Variants of a two-helix minibinder against a YolD-like protein

Target, a YolD-like protein from Virgibacillus (the sequence may be one domain of it): MVQDRGNIKWSSMMLPEHAELLKTMWAEDKKEARPLLDEQEKERLNEVIGLYYKNQKIITVSVYHNDTISNYSGVIKKIDEINQKILLHNGEKYSICLMDIVDAR
Binder, an 82-residue minibinder, as first designed: HNHSKEEIELFFSMLRQYNSLINELEEQIKKYEAKIAEFKAQPGSKLAQEEEKRYKRMRLRARRYIKVLEKEKNQLIDWYNQ

In silico complex, binder last:
């Protein structure tokens, strides 16, 4: 069935493409973007981590990994400056790369 | 106005498909708006500020896509009314 431009034939060609594009949009929207930290924010994070480690206080860190941000709470038992990792304990052990920490409080 | 029965049946089928896609986008916008409100309530959180911006961009994209679909739907309606 054939019609002029912008009519039934054109719409029938575009509708499946629209449905597929929406599926793609929803899949991409579920992915979280890595937060970008400037140097001042990186310095703040390092200061907070160091202070909580020194005082053995419970810290919550936000960690970006595999398009997802996850929160971990616990006490920092070790800071490995050579490998740039912290060891966090809350009954379980978490080895967390400093580079993946995007927030600390 | 002088359309075959087959053309008229196809027209209403496609009109329903456009409305379904627009409804899907509108429902998603409602979800984005709820997220924007959630993150806006956390003004001391830089992560919440970045998430608020991200959801606003997604909402804008969805609104623009609704406009594209509405334009195509109106062109289809114009064809029917000829």
């Amino acid at each position: 069935m054939v019609q002029d431009r912008g009519n039934i034939k054109w719409s029938s060609m575009m509708l499946p493409e629209h449905a597929e594009l929406l599926k793609t949009m929803w899949a991409e929207d579920k992915k979280e973007a890595r937060p970008l930290l400037d140097e001042q924010e990186k310095e703040r994070l390092n200061e907070v981590i160091g202070l909580y480690y020194k005082n053995q206080k419970i810290i919550t860190v936000s960690v970006y990994h595999n398009d997802t941000i996850s929160n971990y709470s616990g006490v920092i038992k070790k800071i490995d400056e050579i490998n740039q990792k912290i060891l966090l304990h809350n009954g379980e052990k978490y080895s967390i790369c400093l580079m993946d920490i995007v927030d600390a409080r | 106005h002088n359309h075959s029965k087959e053309e008229i049946e196809l027209f209403f089928s496609m009109l329903r498909q456009y409305n379904s896609l627009i409804n899907e986008l509108e429902e998603q916008i409602k979800k984005y708006e709820a997220k924007i409100a959630e993150f806006k309530a956390q003004p001391g959180s830089k992560l919440a500020q970045e998430e608020e911006k991200r959801y606003k961009r997604m909402r804008l994209r969805a609104r623009r896509y609704i406009k594209v679909l509405e334009k195509e739907k109106n062109q289809l309606i114009d064809w029917y009314n000829q």

Every structure, contact and outcome described here was computed, not measured in a laboratory.

1. The first variant changed glutamate 7 to leucine, near the start of the binder's helix 1, and was expected to neither help nor hurt binding. Glu7 had only grazed the target's Ile8. Leu7 lay against that isoleucine and also against the target's Arg5. The extra nonpolar contact was probably too small, at the rim of the interface, to matter. The starting design remained the running best.

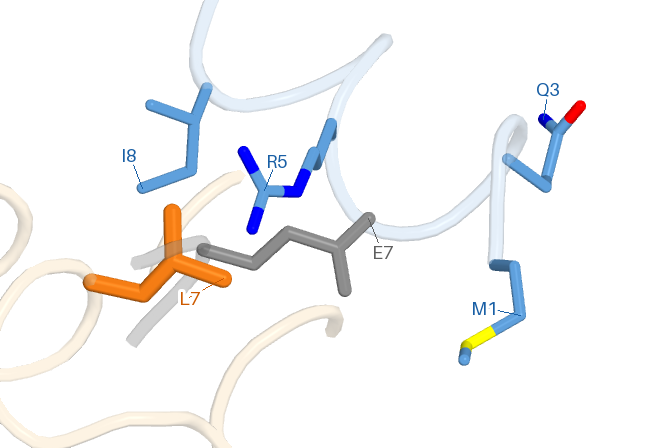
Glutamate 7 to leucine, with the old side chain in gray, the new one in orange and the target's Arg5 and Ile8 among the residues in blue. Here and below, any dashes link polar atoms that lie close in one sampled model; the text goes by what most predictions agree on, which may be fewer bonds.

2. Next, glutamate 24 in the middle of helix 1 became methionine, a substitution expected to hurt binding. Glu24 had rested against the target's Leu22 and Trp26 and formed a hydrogen bond with Trp26. The prediction for Met24 gave no dependable pose, so its own contacts cannot be read. A likely reason for the loss is that nonpolar methionine could not replace the hydrogen bond. The running best was unchanged.

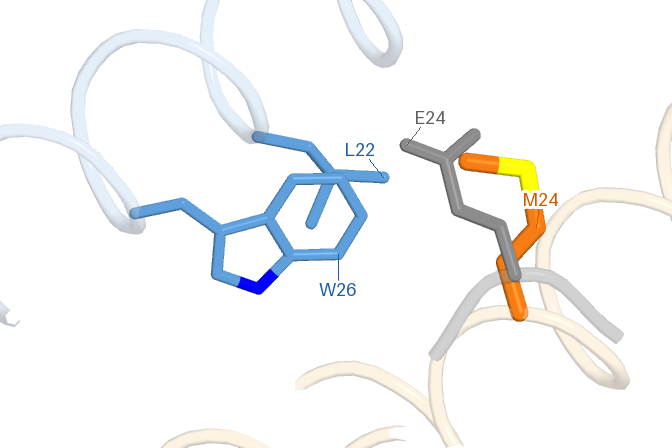
Glutamate 24 to methionine, beside the target's Leu22 and Trp26.

3. This variant carried four substitutions: methionine 14 to glutamine, tyrosine 18 to glutamate and glutamate 24 to phenylalanine in helix 1, and leucine 76 to phenylalanine in helix 2. Together they were expected to hurt binding badly. Met14 had covered the target's Ile8, Ser11, Ser12 and Leu15; Tyr18 had touched Ser11 and Leu15, with a hydrogen bond to Ser11; Glu24 had held Trp26; and Leu76 had met Ile8. No trustworthy placement emerged for the variant. Putting polar or charged groups against the nonpolar Ile8 and Leu15 may have contributed, but the four effects cannot be separated. The running best stood.

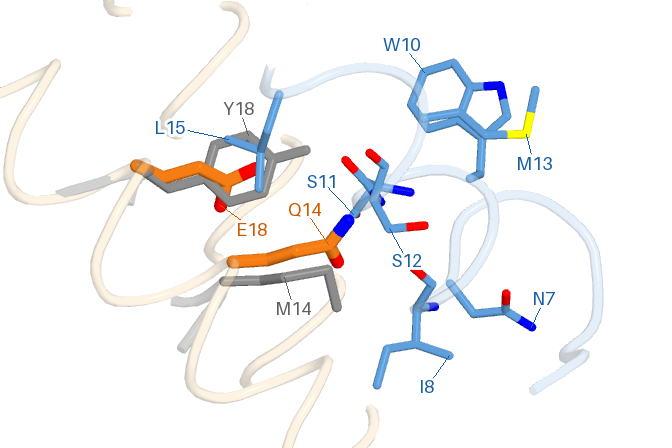
Methionine 14 to glutamine and tyrosine 18 to glutamate, laid onto the earlier design's pose near the target's Ile8, Ser11, Ser12 and Leu15.

4. Four substitutions came together again: glutamine 17 to asparagine, leucine 21 to valine and leucine 25 to arginine in helix 1, with tyrosine 65 to serine in helix 2. The combination was expected to hurt binding severely. Gln17 had touched the target's Leu15, Leu21 its Ala19, and Leu25 its Leu22 and Trp26. Tyr65 had made a hydrogen bond to His18 and lain against His18, Leu21, Leu22 and Met25. The new complex could not be placed with confidence. Smaller or charged side chains probably filled this largely nonpolar surface less well, though no single change can be blamed. The running best was kept.

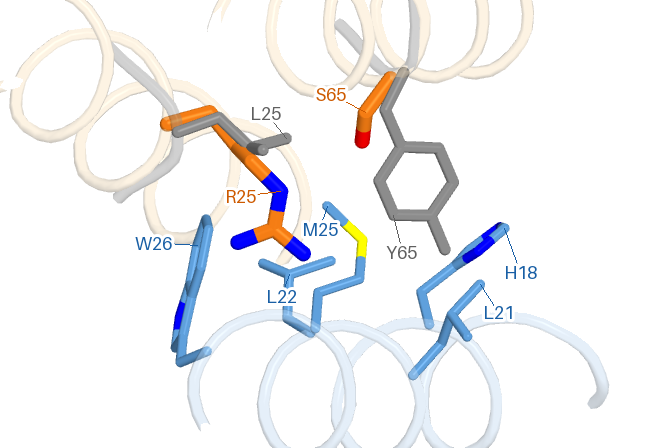
Tyrosine 65 to serine and leucine 25 to arginine, laid onto the earlier design's pose beside the target's His18, Leu21, Leu22, Met25 and Trp26.

5. Here tyrosine 32, toward the end of helix 1, became arginine, while in helix 2 glutamine 75 became leucine, leucine 76 tryptophan and tryptophan 79 tyrosine. The set was expected to hurt binding. Tyr32 had been hydrogen-bonded to the target's Asp29, and Gln75 had just reached Trp10. Leu76 had sat on Ile8, and Trp79 on Asn7 and Ile8. The modelled pose was too uncertain to show what replaced these contacts. Changing the size of two neighboring side chains at Ile8 may have disturbed the fit, but the cause remains open. The running best did not change.

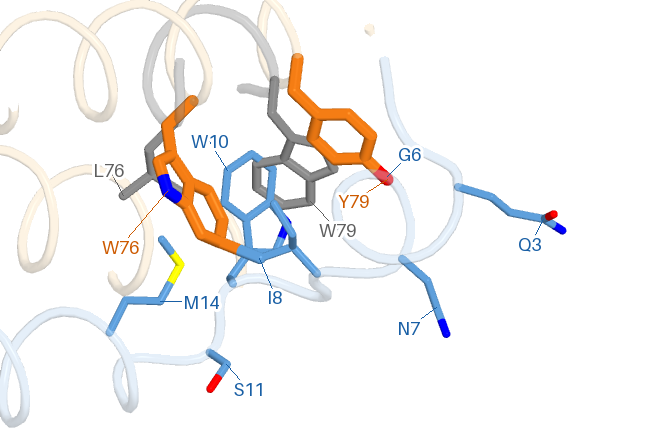
Tryptophan 79 to tyrosine and leucine 76 to tryptophan, near the target's Asn7 and Ile8.

6. A single substitution followed, arginine 54 to glutamate in the first half of helix 2, and it was expected to hurt binding. The side chain of Arg54 had made a hydrogen bond to the backbone of the target's Asp29. With Glu54 the model found no reliable pose. The likeliest explanation is charge: glutamate brought a negative group toward an aspartate that is itself negative. The running best was retained.

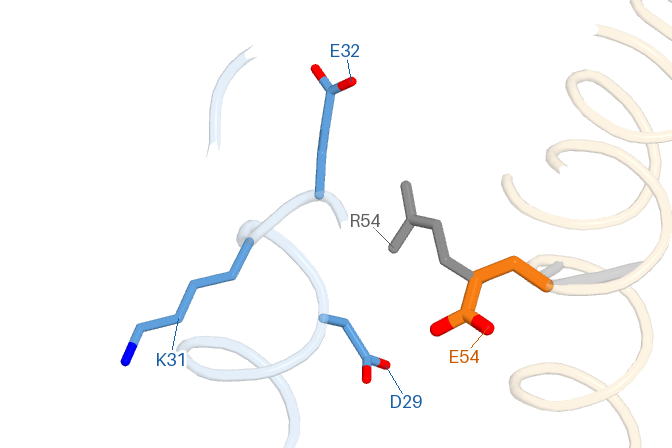
Arginine 54 to glutamate, laid onto the earlier design's pose near the target's Asp29, Lys31 and Glu32.

7. Glutamate 6 to isoleucine, leucine 10 to isoleucine and methionine 14 to glycine altered helix 1, and leucine 69 to alanine altered helix 2. This variant was expected to hurt binding greatly. Glu6 had no steady contact with the target. Leu10 had lain on the target's Ile8, Met14 on Ile8, Ser11, Ser12 and Leu15, and Leu69 on His18. The variant's own contacts were not confidently predicted. Glycine has no side chain and alanine only a small one, so lost nonpolar surface is a plausible cause, shared in unknown proportions. The running best held its place.

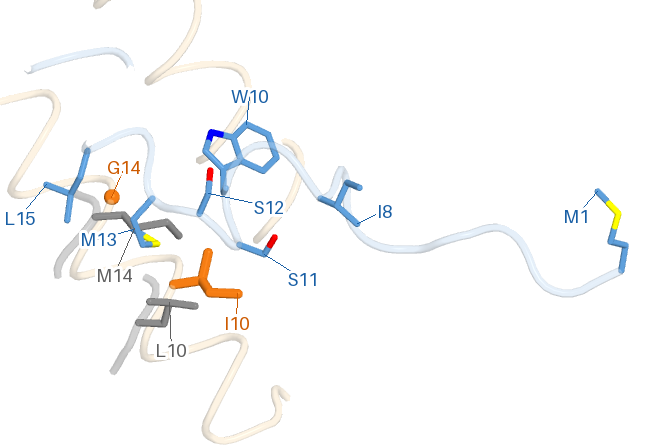
Methionine 14 to glycine and leucine 10 to isoleucine, near the target's Ile8, Ser11, Ser12 and Leu15.

8. Another group of four joined glutamate 7 to arginine, glutamine 17 to asparagine and glutamine 28 to arginine, all in helix 1, with tyrosine 65 to valine in helix 2. It was expected to hurt binding by a wide margin. In the running best, Glu7 grazed the target's Ile8, Gln17 met Leu15, Gln28 met Trp26, and Tyr65 combined its hydrogen bond to His18 with contacts to His18, Leu21, Leu22 and Met25. The prediction offered no firm arrangement for the replacements. Valine cannot make a side-chain hydrogen bond, which may be part of the loss, but the other changes are not excluded. The running best stayed.

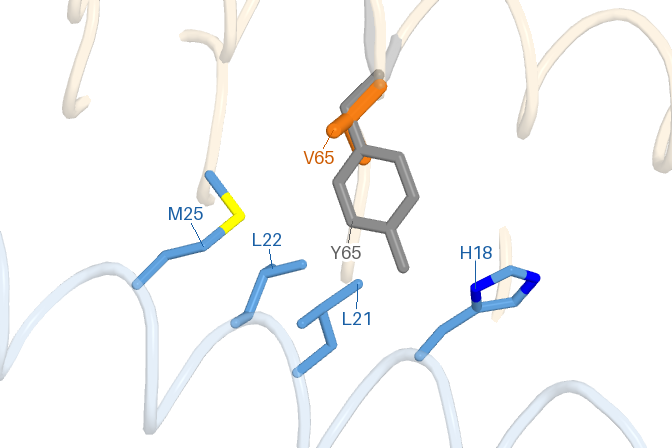
Tyrosine 65 to valine, laid onto the earlier design's pose beside the target's His18, Leu21, Leu22 and Met25.

9. Methionine 58 to tyrosine, midway along helix 2, was expected to leave binding about the same. Met58 had touched the target's Asp29, and Tyr58 did so too. The binder's Tyr32, already hydrogen-bonded to Asp29, now also lay against it. Since the main contact was kept, the larger aromatic side chain seems to have been tolerated without adding much. The running best was not replaced.

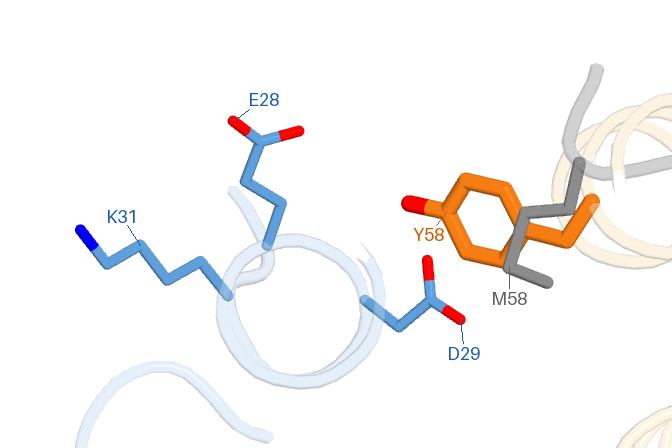
Methionine 58 to tyrosine, beside the target's Asp29.

10. Position 7 was changed again, this time from glutamate to methionine, and again little difference in binding was expected. The slight contact between Glu7 and the target's Ile8 became a fuller one with Met7. As with leucine, a nonpolar side chain was accepted here without a predicted gain, probably because this site contributes little. The running best carried on.

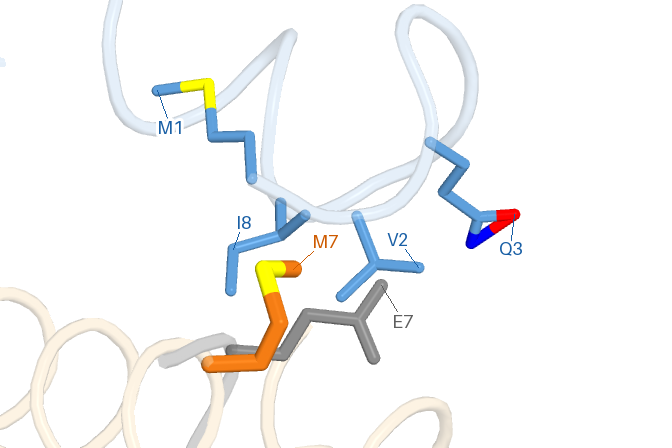
Glutamate 7 to methionine, near the target's Ile8.

11. Glutamate 7 to arginine, now tested alone, was expected to hurt binding. The original side chain had barely met the target's Ile8, and the model gave no settled pose from which to read the contacts of Arg7. One possible reason is repulsion from the target's Arg5, which Leu7 had touched in the first variant. That would also fit the tolerance of uncharged leucine and methionine. The running best remained as it was.

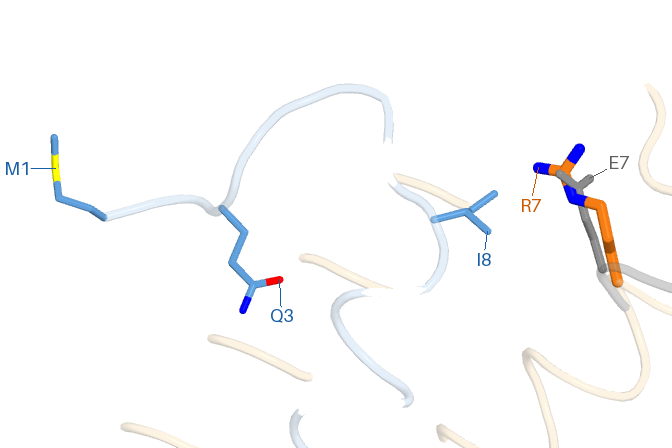
Glutamate 7 to arginine, near the target's Ile8.

12. Arginine 54 to histidine, in helix 2, was likewise expected to hurt binding. Arg54 had reached the backbone of the target's Asp29 with a hydrogen bond; the contacts of His54 could not be assigned with confidence. Histidine is shorter and usually carries little positive charge, so it was probably a poor stand-in beside an acidic residue. The glutamate variant at this position, which also lacked the positive charge, is consistent with that reading. The running best was kept.

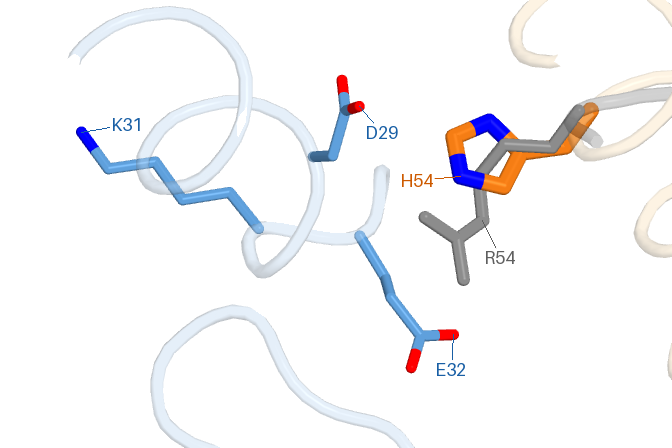
Arginine 54 to histidine, near the target's Asp29, Lys31 and Glu32.

13. Glutamate 50 to isoleucine, in the first turns of helix 2, was expected to help binding, and the variant became the new running best. Glu50 had made no steady contact with the target, whereas Ile50 just reached Pro35. Nearby, the binder's Leu47 gained a contact with the target's Ile69, and Arg54 gained a salt bridge with Glu32. A nonpolar side chain plausibly suits the proline better than a charged one does.

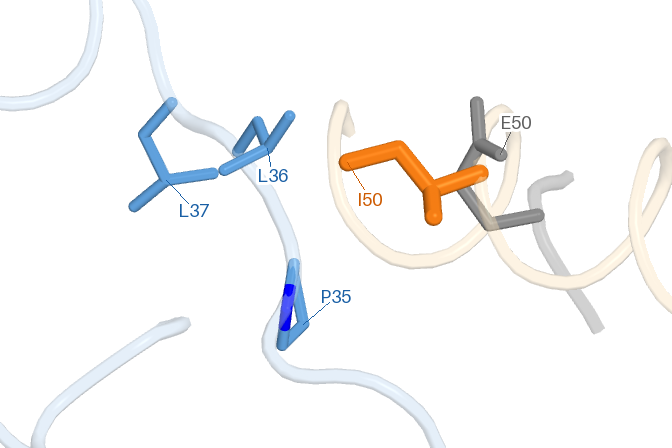
Glutamate 50 to isoleucine, near the target's Pro35, Leu36 and Leu37.

14. On this new background, leucine 21 to serine, glutamate 24 to methionine and glutamine 28 to leucine in helix 1 were joined by glutamine 75 to serine in helix 2. The variant was expected to hurt binding strongly. Leu21 had lain on the target's Ala19, Glu24 on Leu22 and Trp26 with a hydrogen bond to Trp26, and Gln28 on Trp26, while Gln75 had scarcely met Trp10. No secure pose was predicted. Loss of the Glu24 hydrogen bond is a likely contributor, given the earlier methionine variant, but it cannot be given the whole effect. The running best was unchanged.

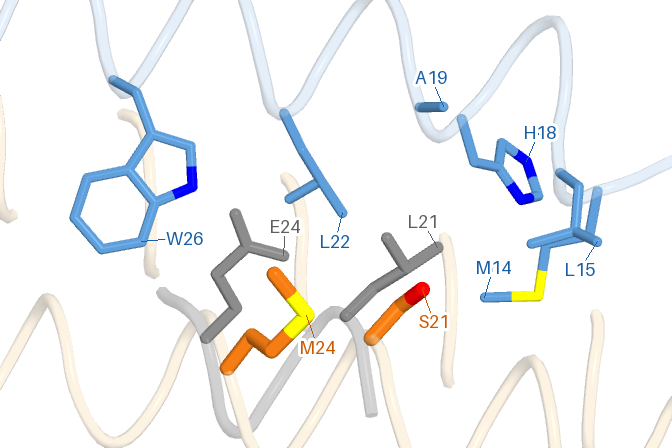
Glutamate 24 to methionine and leucine 21 to serine, near the target's Ala19, Leu22 and Trp26.

15. Tyrosine 18 to tryptophan, in helix 1, was expected to make no real difference to binding. Tyr18 had a hydrogen bond to the target's Ser11 and contacts with Ser11 and Leu15; Trp18 lay against Leu15 and His18 instead. Elsewhere, the binder's Leu21 gained Leu22, Gln75 gained Arg5, and Glu72 gained a salt bridge with Arg5, while Glu24 lost its contact with Leu22 and Glu72 its contact with His18. The larger aromatic surface probably offset the lost hydrogen bond. The running best stood.

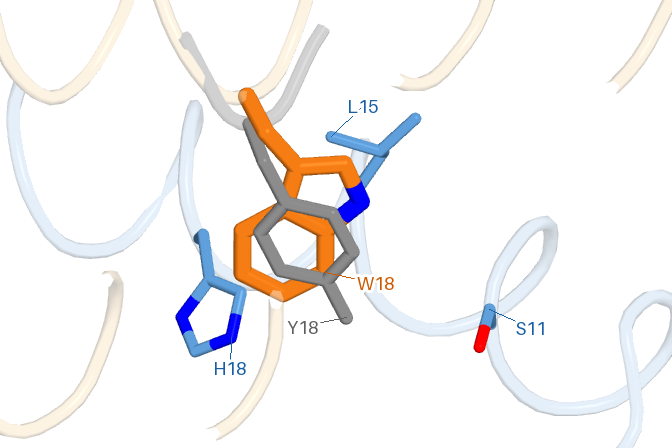
Tyrosine 18 to tryptophan, near the target's Ser11, Leu15 and His18.

16. Glutamate 51 to arginine, in helix 2, was expected to help binding greatly, and it set a new running best. Glu51 had sat close to the target's Glu32, two negative charges facing each other. Arg51 formed a salt bridge with Glu32 and also lay against it and Ile69. Two contacts were given up: the salt bridge from the binder's Arg54 to Glu32, and the contact between its Tyr65 and the target's Met25. Turning a repulsion into an attraction is the probable reason for the gain.

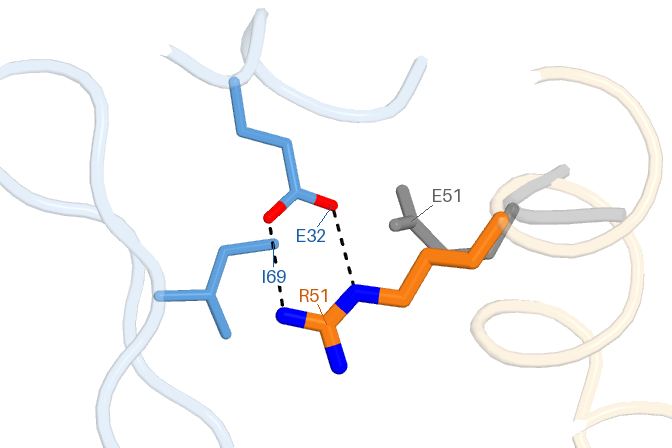
Glutamate 51 to arginine, beside the target's Glu32 and Ile69.

17. Tyrosine 18 to tryptophan was then repeated on the improved background, where it was again expected to leave binding much as it was. Tyr18 had kept its hydrogen bond to the target's Ser11 and its contact with Leu15. Trp18 gave up the hydrogen bond, held on to Leu15 and added His18, while the binder's Glu72 lost its contact with His18. The exchange of polar for aromatic contact again seems to have been roughly even. The running best did not move.

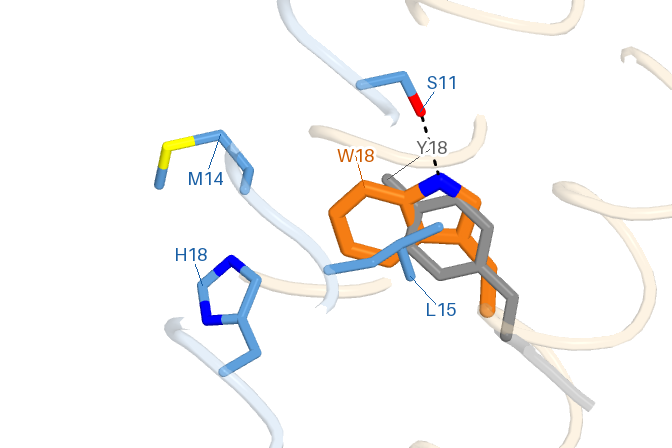
Tyrosine 18 to tryptophan on the later background, near the target's Ser11, Leu15 and His18.

18. Lysine 46 to proline, at the beginning of helix 2, was expected to hurt binding severely. Both the old and the new side chain lay against the target's Glu41, so the contacts do not account for so large a loss. Proline is uncharged, and losing lysine's positive charge beside a glutamate may be part of the answer. The running best was retained.

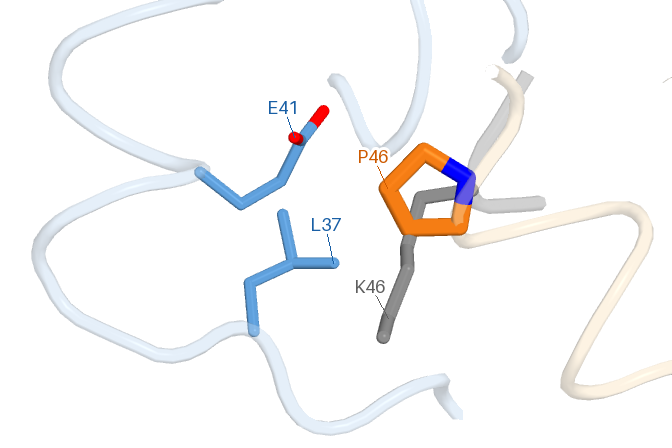
Lysine 46 to proline, beside the target's Glu41.

19. Tyrosine 18 to tryptophan in helix 1 was combined with lysine 53 to glutamate, tyrosine 55 to lysine and leucine 60 to glutamate in helix 2. Together they were expected to help binding, and the variant became the running best. Trp18 touched the target's Ser11, Leu15 and His18 in place of Tyr18's hydrogen bond to Ser11 and contact with Leu15. Positions 53 and 60 had no steady target contact before or after, and Lys55 only brushed Asp29. The binder's Arg54 gained Ala33 but lost its contact with Glu32 and its hydrogen bond to the backbone of Asp29; Arg51 no longer lay against Glu32. Tryptophan alone had made no difference on this same background, so the gain depended on the other changes, in a mix that cannot be separated. The contacts do not explain it.

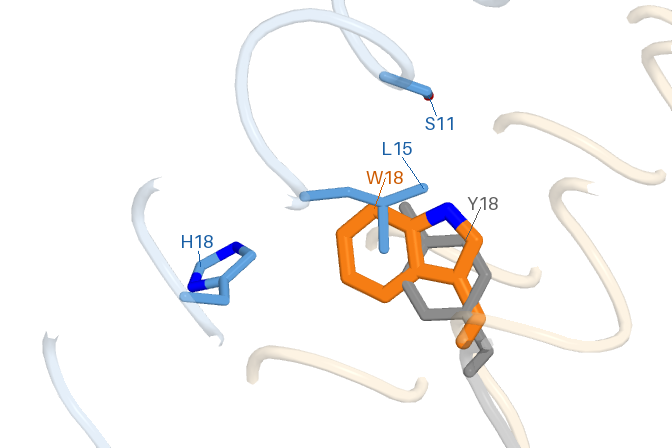
Tyrosine 18 to tryptophan within the four-substitution variant, near the target's Ser11, Leu15 and His18.

That last variant was the overall best, and it was expected to bind far better than the starting design. Its sequence: HNHSKEEIELFFSMLRQWNSLINELEEQIKKYEAKIAEFKAQPGSKLAQIREERKKRMRERARRYIKVLEKEKNQLIDWYNQ

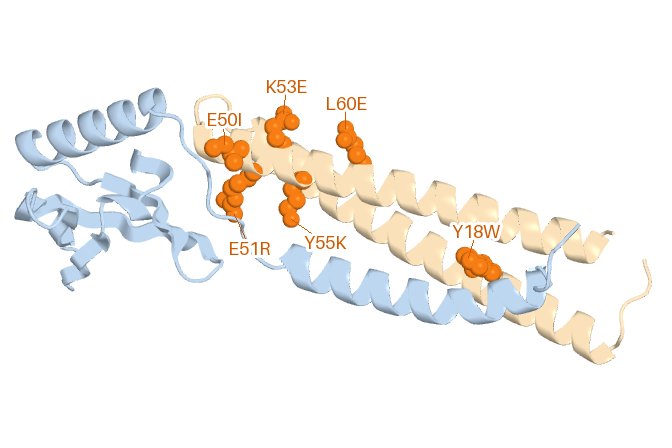
The whole final complex, with the target in pale blue, the binder in pale orange and the side chains that differ from the start as orange spheres.

What this target wants from a binder

The predictions favored a binder that laid nonpolar and aromatic side chains along the target's helices and matched charge at its acidic loop. In the final model, Leu10, Met14, Leu76 and Trp79 gathered around the target's Ile8, while Met14, Gln17 and Trp18 met Leu15. Leu25 and Gln28 lay against Trp26, and Tyr65 and Leu69 against His18. Variants that made several of these side chains smaller, polar or charged fared badly, but always in groups, so the weight of each position is uncertain. Position 18 was the clearest exception: tyrosine and tryptophan served about equally well.

Two polar positions had firmer support. Glutamate was favored at 24, where it formed a hydrogen bond with Trp26, and methionine alone was expected to be worse. Arginine was favored at 54, where both glutamate and histidine were expected to hurt; in the final model its side chain was hydrogen-bonded to the backbone of Lys31.

Charge mattered most clearly around the target's Glu32. Arginine at 51 was strongly favored over glutamate, and lysine at 46, beside Glu41, over proline. Isoleucine at 50 was favored over glutamate near Pro35.

Some positions were forgiving. Leucine or methionine could replace glutamate at 7, but arginine there was expected to hurt, and methionine and tyrosine were equivalent at 58. The changes at 53, 55 and 60 helped only as part of a set, so they offer no separate rule. Above all, the predictions advised against negative charge facing Glu32 or Asp29, and against giving up the hydrogen bond to Trp26.